Mutating a nanobody against a Streptomyces acyl carrier protein

The target is an acyl carrier protein from Streptomyces: MLVSYQTLAGYVSYHFGIEAETLRPDLTFEDLEMDSLALMELVVVIESETGIQIPDDAGEIGPHTTLAEAAAAVSRIAECAAR

The starting nanobody, numbered sequentially along its chain, is: DVQLVESGGGLVQAGGSLRLSCAASGFTDGPSIMYWGRQAPGKGREWVSGITDDSGFIAYASSVKGRFTISRDNAKNTLYLQMNNLKPEDTALYYCVKIEFVRNSRSGGLERTHYWGQGTQVTVSS

Computed backbone of the complex, before any changes:
């Protein structure tokens, strides 16, 4: 149930048509021009692919979040849910 | 099949309110997003507000935040948009969209399928 940067970057590349070689851990969703709808879609993709339920109050996935930070946030949520 | 039918549009003076409804039928069990979009004459489509099916996660475009409220009634399978303090620039065809996330049985990949309603016209006079 661990979500690595590589796993998250794969979802972004596949589902939003962004070239995988342009993705870096330090890019934000805003840098990728992903709007609020795209972020909502990504949350659903993560939940669907991993089974992790991302609470609406978790708030850690936003326009200023980097890909690496988002992967860490999802992994932390998964770790808490597994307790 | 999913079917989306919008209603509640009309002509209203600036400062007024309208409540839009989107009646949905033919739901799948899979994850989904429902949202309102709008298209003003001669302009491109603009996302207005969305809600996820499972988490209740809600977001608004900055142009409507504080004035519009999205909600849903699960018993009636209906999505709502409460629009307050309407302005002439809110004039547009408002449409409901559902995005269903469906597993492709051949590839195993998660695919998005979009369903659109026909839209309901909102006209705000000055």
């Amino acid at each position: 149930m661990l979500v690595s940067y590589q796993t998250l970057a794969g979802y972004v590349s596949y589902h939003f048509g962004i070239e995988a070689e342009t993705l870096r851990p330090d890019l934000t969703f805003e840098d990728l021009e992903m709007d609020s709808l795209a972020l909502m879609e990504l949350v659903v993709v993560i939940e669907s692919e991993t089974g992790i339920q991302i609470p609406d109050d978790a708030g850690e996935i936003g326009p200023h979040t980097t890909l690496a930070e988002a992967a860490a946030a999802v992994s932390r949520i998964a770790e808490c849910a597994a307790r | 099949d999913v079917q989306l039918v919008e209603s509640g549009g009309g002509l209203v003076q600036a400062g007024g309110s309208l409540r839009l409804s989107c009646a949905a039928s033919g739901f799948t069990d899979g994850p989904s997003i429902m949202y309102w979009g709008r298209q003003a004459p001669g302009k491109g489509r603009e996302w207005v507000s969305g809600i996820t099916d499972d988490s209740g996660f809600i977001a608004y475009a900055s142009s409507v935040k504080g004035r519009f409220t999205i909600s849903r009634d699960n018993a009636k399978n209906t999505l709502y948009l409460q629009m307050n303090n309407l302005k002439p620039e809110d004039t547009a065809l408002y449409y409901c969209v559902k995005i269903e996330f469906v597993r492709n049985s051949r590839s195993g990949g998660l695919e998005r399928t979009h369903y659109w309603g026909q839209g309901t016209q909102v006209t705000v006079s000055s």

Every structure and binding effect described here is predicted by computation rather than measured.

The first mutant, T52S/G56Q/R103K, is a large predicted loss. In the starting nanobody, T52 of CDR2 rests on target M40, G56 grazes target D56, and R103 of CDR3 forms a salt bridge with target E49. The mutant has no reliable pose, so its new contacts are unknown.

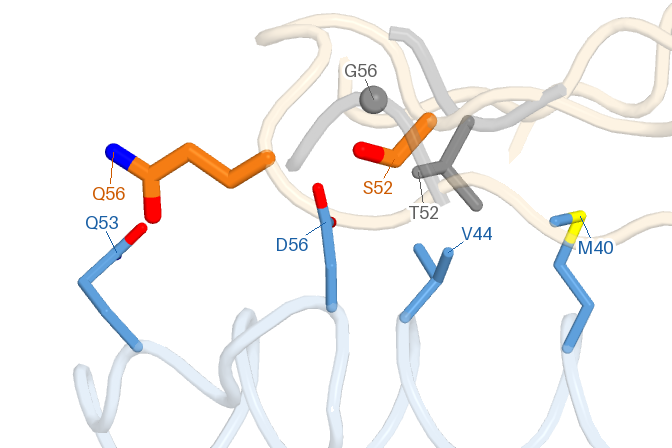
G56Q and T52S near target M40, V44, Q53 and D56, with old side chains gray, new ones orange and target residues blue. These views use one predicted model apiece and draw its polar contacts as dashes; only those that persist from model to model count as bonds in the text.

S55K/I99V/F101Q/R112S is predicted to destabilize the complex severely, again leaving no trustworthy pose. In CDR3, I99 lies against target E41, F101 covers target E41, V44 and V45, and R112 pairs with target E41 while hydrogen-bonding to the target H15 backbone. Giving up both a hydrophobic ring and a charge pair is a plausible cause.

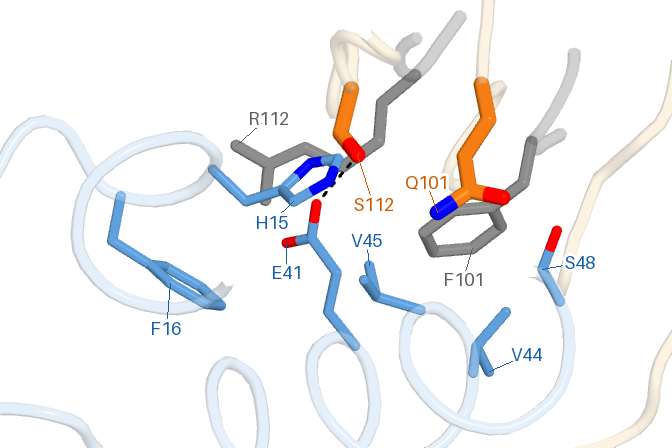
F101Q and R112S beside target H15, E41, V44 and V45.

G50A/D54R/S107T brings a predicted gain and becomes the working design. In CDR2, the added methyl of A50 packs against target M40, which glycine only brushed, and framework W47 gains a hydrogen bond to target D35. Neither R54 nor T107 makes a lasting contact, though exchanging aspartate for arginine may suit this acidic target.

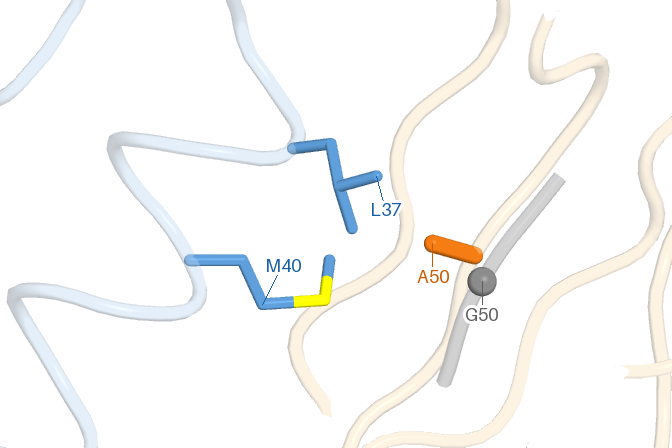
G50A beside target L37 and M40.

F57W/F101L is predicted to be damaging. F57 in CDR2 touches target V43 and D56; the larger tryptophan adds target M40, P55 and I61, plus a hydrogen bond to the target I54 backbone. L101 keeps target V44 and V45 but loses target E41. The extra contacts do not bring a better outcome.

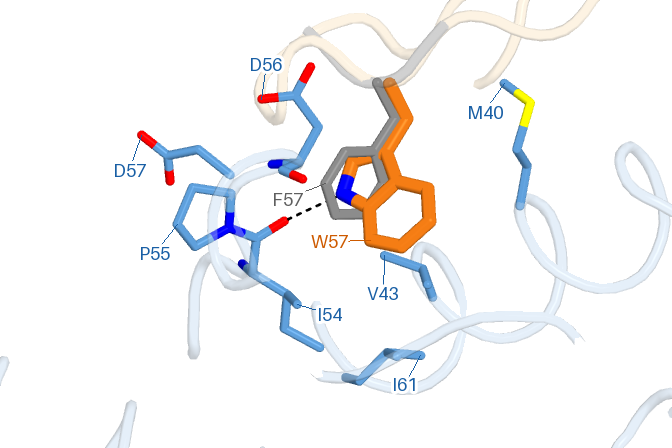
F57W among target M40, V43, I54, P55, D56 and I61.

F57W/I58T/F101L is also a predicted loss. This time W57 settles on target M40, V43 and A58, and L101 again lacks the target E41 contact. Binder position 58 only skims target M40 with either side chain.

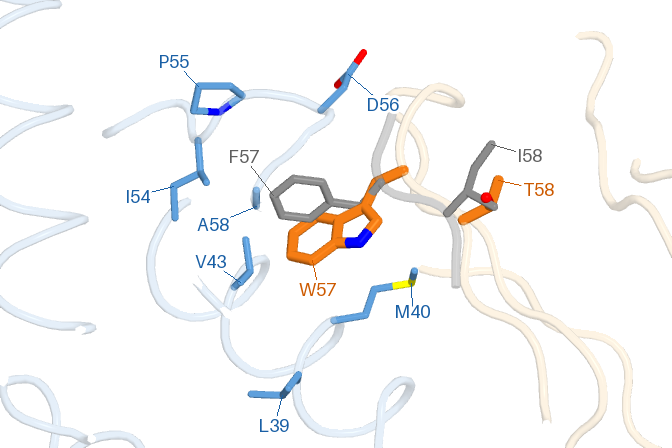
F57W and I58T near target M40, V43 and A58.

For P31I/A50V/L110P, the prediction is a large loss with no dependable pose. P31 in CDR1 is marginal to the interface, but A50 sits on target M40 and L110 in CDR3 spans target H15, V45 and S48. Valine might crowd the first site, and proline might distort the loop at the second.

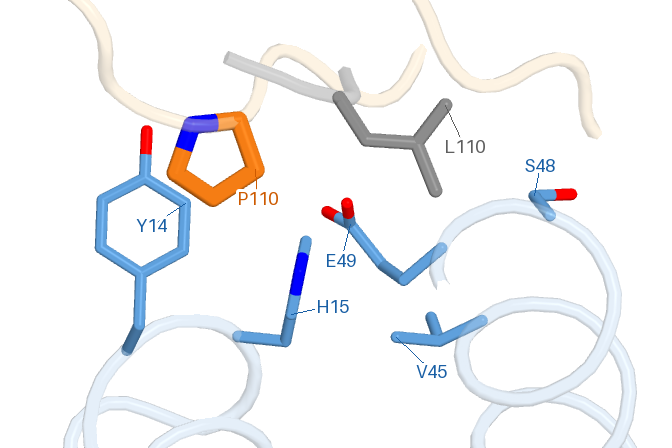
L110P, overlaid on the earlier design's pose, near target H15, V45 and S48.

I33P/G56A/L110Y is predicted to be very damaging, and its pose is uncertain. I33 in CDR1 covers target M40, E41 and V44, so proline alters a central contact and removes a backbone NH. Tyrosine may also fit poorly in the space L110 occupies.

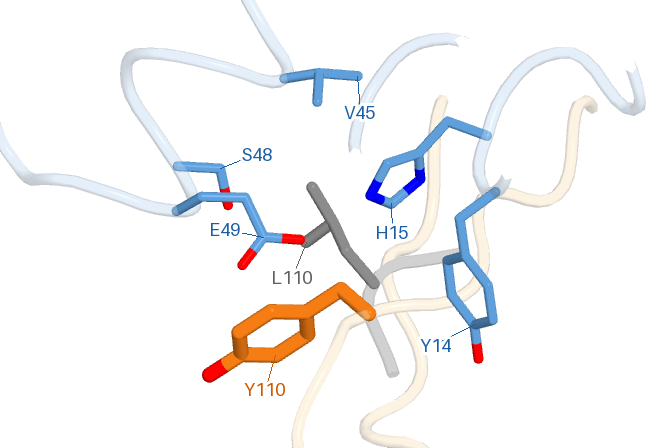
L110Y near target H15, V45 and S48.

A50N/S55Q/I58V/L110F gives another large predicted loss without a credible pose. Binder S55 and I58 make only glancing contacts. The likelier problems are a polar amide at position 50, facing target M40, and a rigid ring replacing L110.

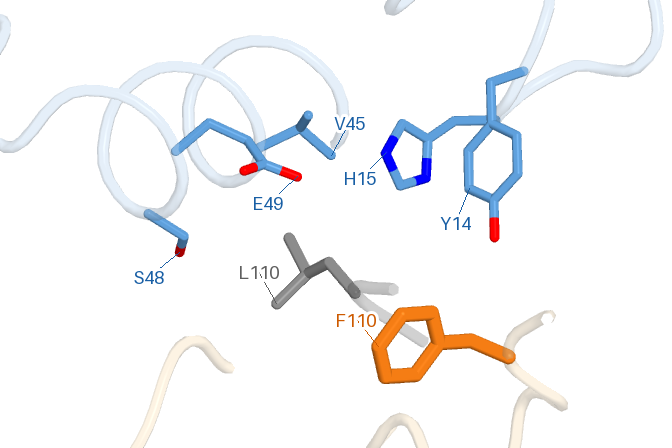
L110F, overlaid on the earlier design's pose, near target H15, V45 and S48.

I33V/T52I/F57W/F101L is predicted to stabilize the complex and is carried forward. V33 retains the contacts of isoleucine, while I52 extends from target M40 onto V43 and V44, putting hydrocarbon where threonine had a hydroxyl. W57 lies across target L39, M40, V43, D56 and A58, and L101 shifts to target V45 and S48. The bridge from R103 to target E49 disappears. Since F57W/F101L alone was unfavorable, I33V and T52I together make the difference, perhaps by fitting the hydrophobic helix face better.

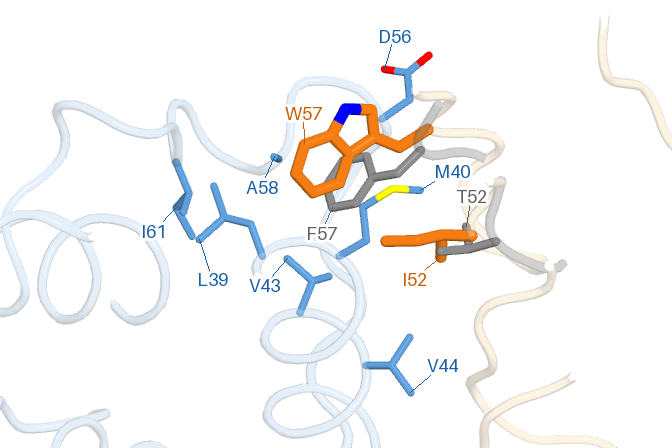
F57W and T52I against target L39, M40, V43, V44, D56 and A58.

Y35S/S55N is predicted to be advantageous and becomes the working design. Serine gives up the contact Y35 made with target L37. In CDR2, however, S55 only touched target D56, whereas N55 also reaches target P55 and hydrogen-bonds to the target I54 backbone. Neighboring R54 now bonds to that backbone too and forms a salt bridge with target E47. This polar network may outweigh the lost packing.

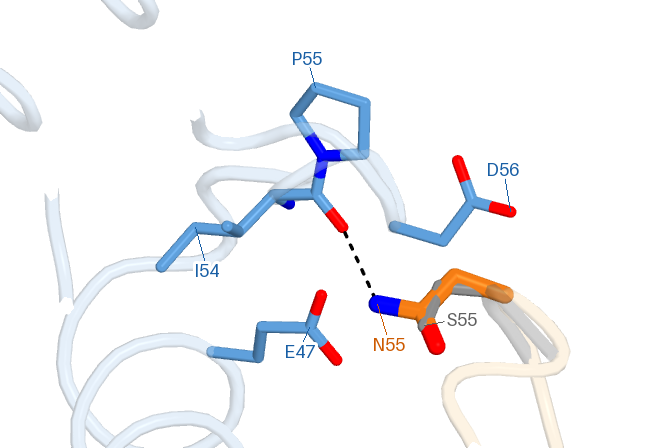
S55N beside target E47, I54, P55 and D56.

I51V/L101Y/R112G produces a predicted loss. Binder position 51 stays peripheral, and Y101 covers target V44 and V45 instead of V45 and S48. Glycine loses everything R112 supplied: the salt bridge to target E41, the bond to the target H15 backbone, and packing on target F16 and V45. That probably matters most, even though R103 recovers its bridge to target E49.

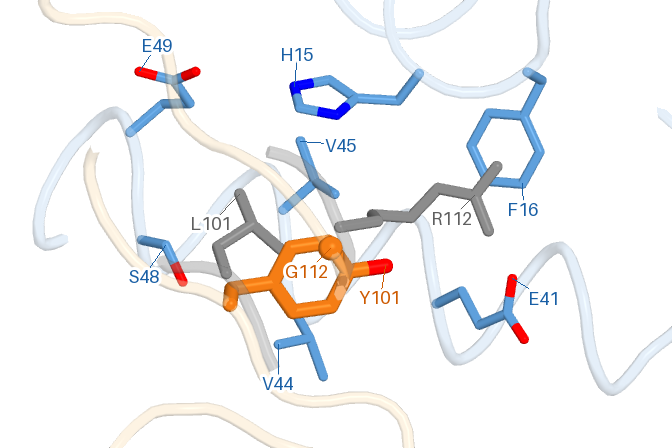
L101Y and R112G near target H15, F16, E41, V44 and V45.

S32A/N55S/I99V/H114I is predicted to destabilize the complex strongly. S55 still touches target P55 and D56 but lacks asparagine's backbone hydrogen bond, and R54 loses its hold on target E47, Q53 and I54. The shorter V99 scarcely reaches target E41, while binder positions 32 and 114 have little contact to lose. The result suggests that N55 helps position R54.

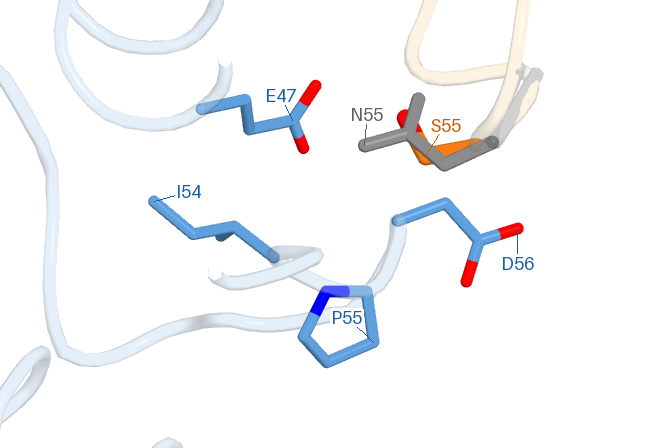
N55S beside target E47, I54, P55 and D56.

With R54P/I58L/L101M/E111M comes a large predicted loss, and no pose can be trusted. Proline cannot reproduce the R54 salt bridge to target E47, and methionine cannot replace the hydrogen bond from E111 in CDR3 to target Y14. Either could contribute.

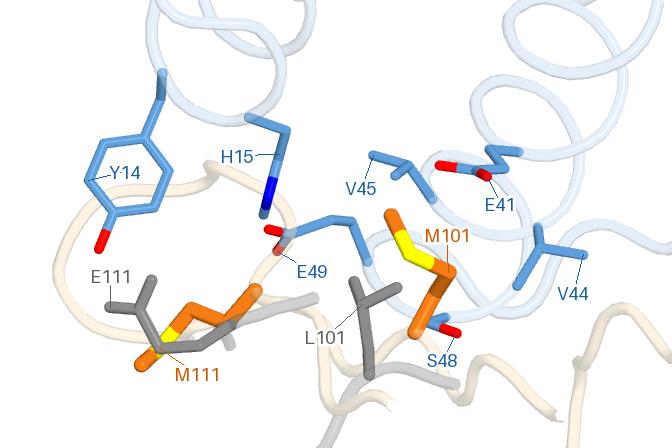
L101M and E111M, overlaid on the earlier design's pose, near target Y14, V45 and S48.

I51K/R54G/N55L/I58Y is predicted to be tolerated, with essentially no change, and the working design stays. G54 loses all of arginine's contacts, but L55 lies along target Q53, I54 and P55 and makes a main-chain hydrogen bond with target D56. W57 takes over bonding to the target I54 backbone, while K51 and Y58 remain peripheral. CDR2 apparently has another way to hold this loop.

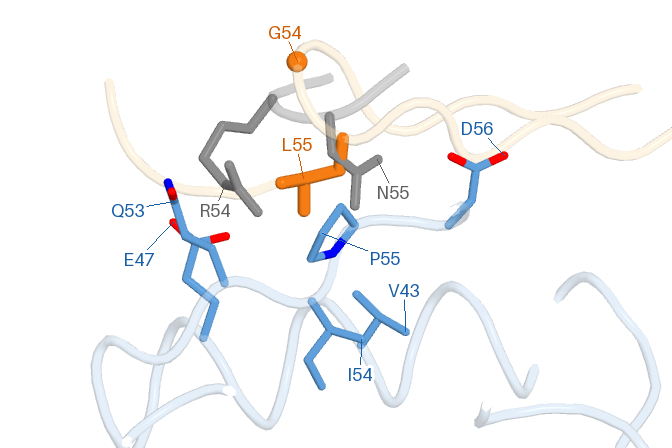
N55L and R54G near target E47, Q53, I54, P55 and D56.

P31E/S32A/A50G is predicted to be highly damaging. P31 rests against target E47, so glutamate there brings two negative charges together. G50 largely withdraws from target M40, and the bond from W47 to target D35 vanishes. Repulsion and poorer packing probably both contribute; A32, like serine, hardly meets target V44.

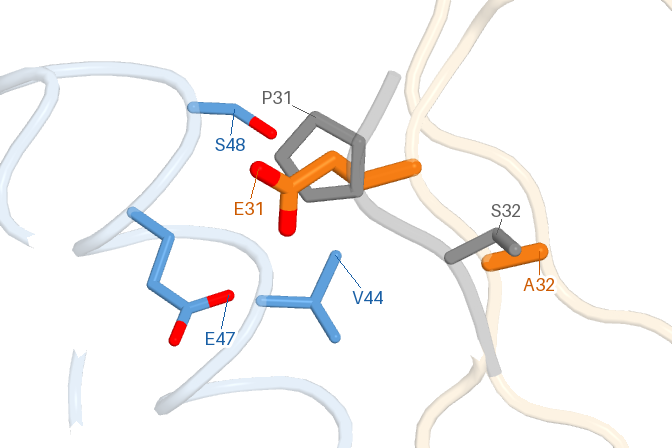
P31E and S32A near target V44, E47 and S48.

S32K/G56K/L110F is a large predicted loss. K32 stays marginal, K56 gains contact with target D56, and F110 touches target S48 and E49 just as leucine does. These contacts do not explain the outcome.

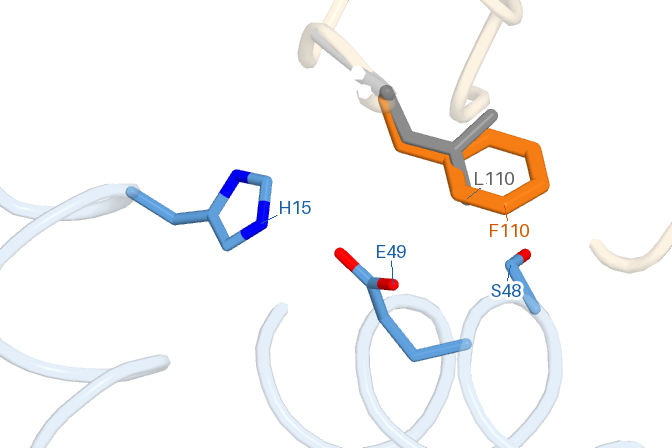
L110F near target H15, S48 and E49.

S32D/I58V/L101F/R112S is predicted to destabilize the complex considerably. F101 spreads over target H15, E41, V44 and V45, but S112 is too short and uncharged to keep arginine's interactions with target H15 and E41. D32 adds negative charge near an acidic surface, and V33 slips off target E41 and V44. New polar contacts elsewhere, including R103 with target E49, do not appear to compensate.

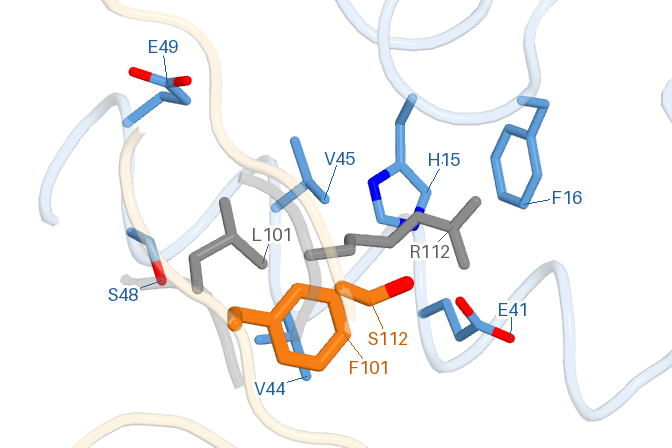
L101F and R112S near target H15, F16, E41, V44 and V45.

The best design overall carries I33V/Y35S/G50A/T52I/D54R/S55N/F57W/F101L/S107T, a large predicted gain over the start, with a confidently modelled interface: DVQLVESGGGLVQAGGSLRLSCAASGFTDGPSVMSWGRQAPGKGREWVSAIIDRNGWIAYASSVKGRFTISRDNAKNTLYLQMNNLKPEDTALYYCVKIELVRNSRTGGLERTHYWGQGTQVTVSS

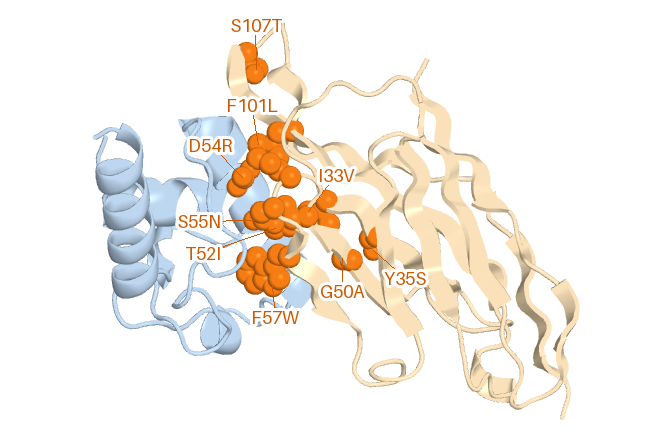
The final complex, with the target pale blue, the binder pale orange and side chains that differ from the start as orange spheres.

The predictions favor a hydrophobic center over target M40, V43, V44 and V45, supplied by binder V33, A50, I52, W57 and L101, with I99 against target E41 and W47 at target D35, S36 and L37. Around it they favor polar anchors: R112 for target E41 and the H15 backbone, E111 for target Y14, and R54 with N55 for target E47 and the I54 backbone. A CDR2 carrying G54 and L55, alongside K51 and Y58, does about as well.

The predictions argue against shortening R112 or I99, placing an acid at binder position 31 opposite target E47, exchanging A50 for valine, asparagine or glycine, and putting proline or an aromatic ring at binder position 110. Every mutant altering binder S32 or G56 also fares poorly, despite their sparse contacts. All these replacements came in combinations, so the case against any single one remains an inference.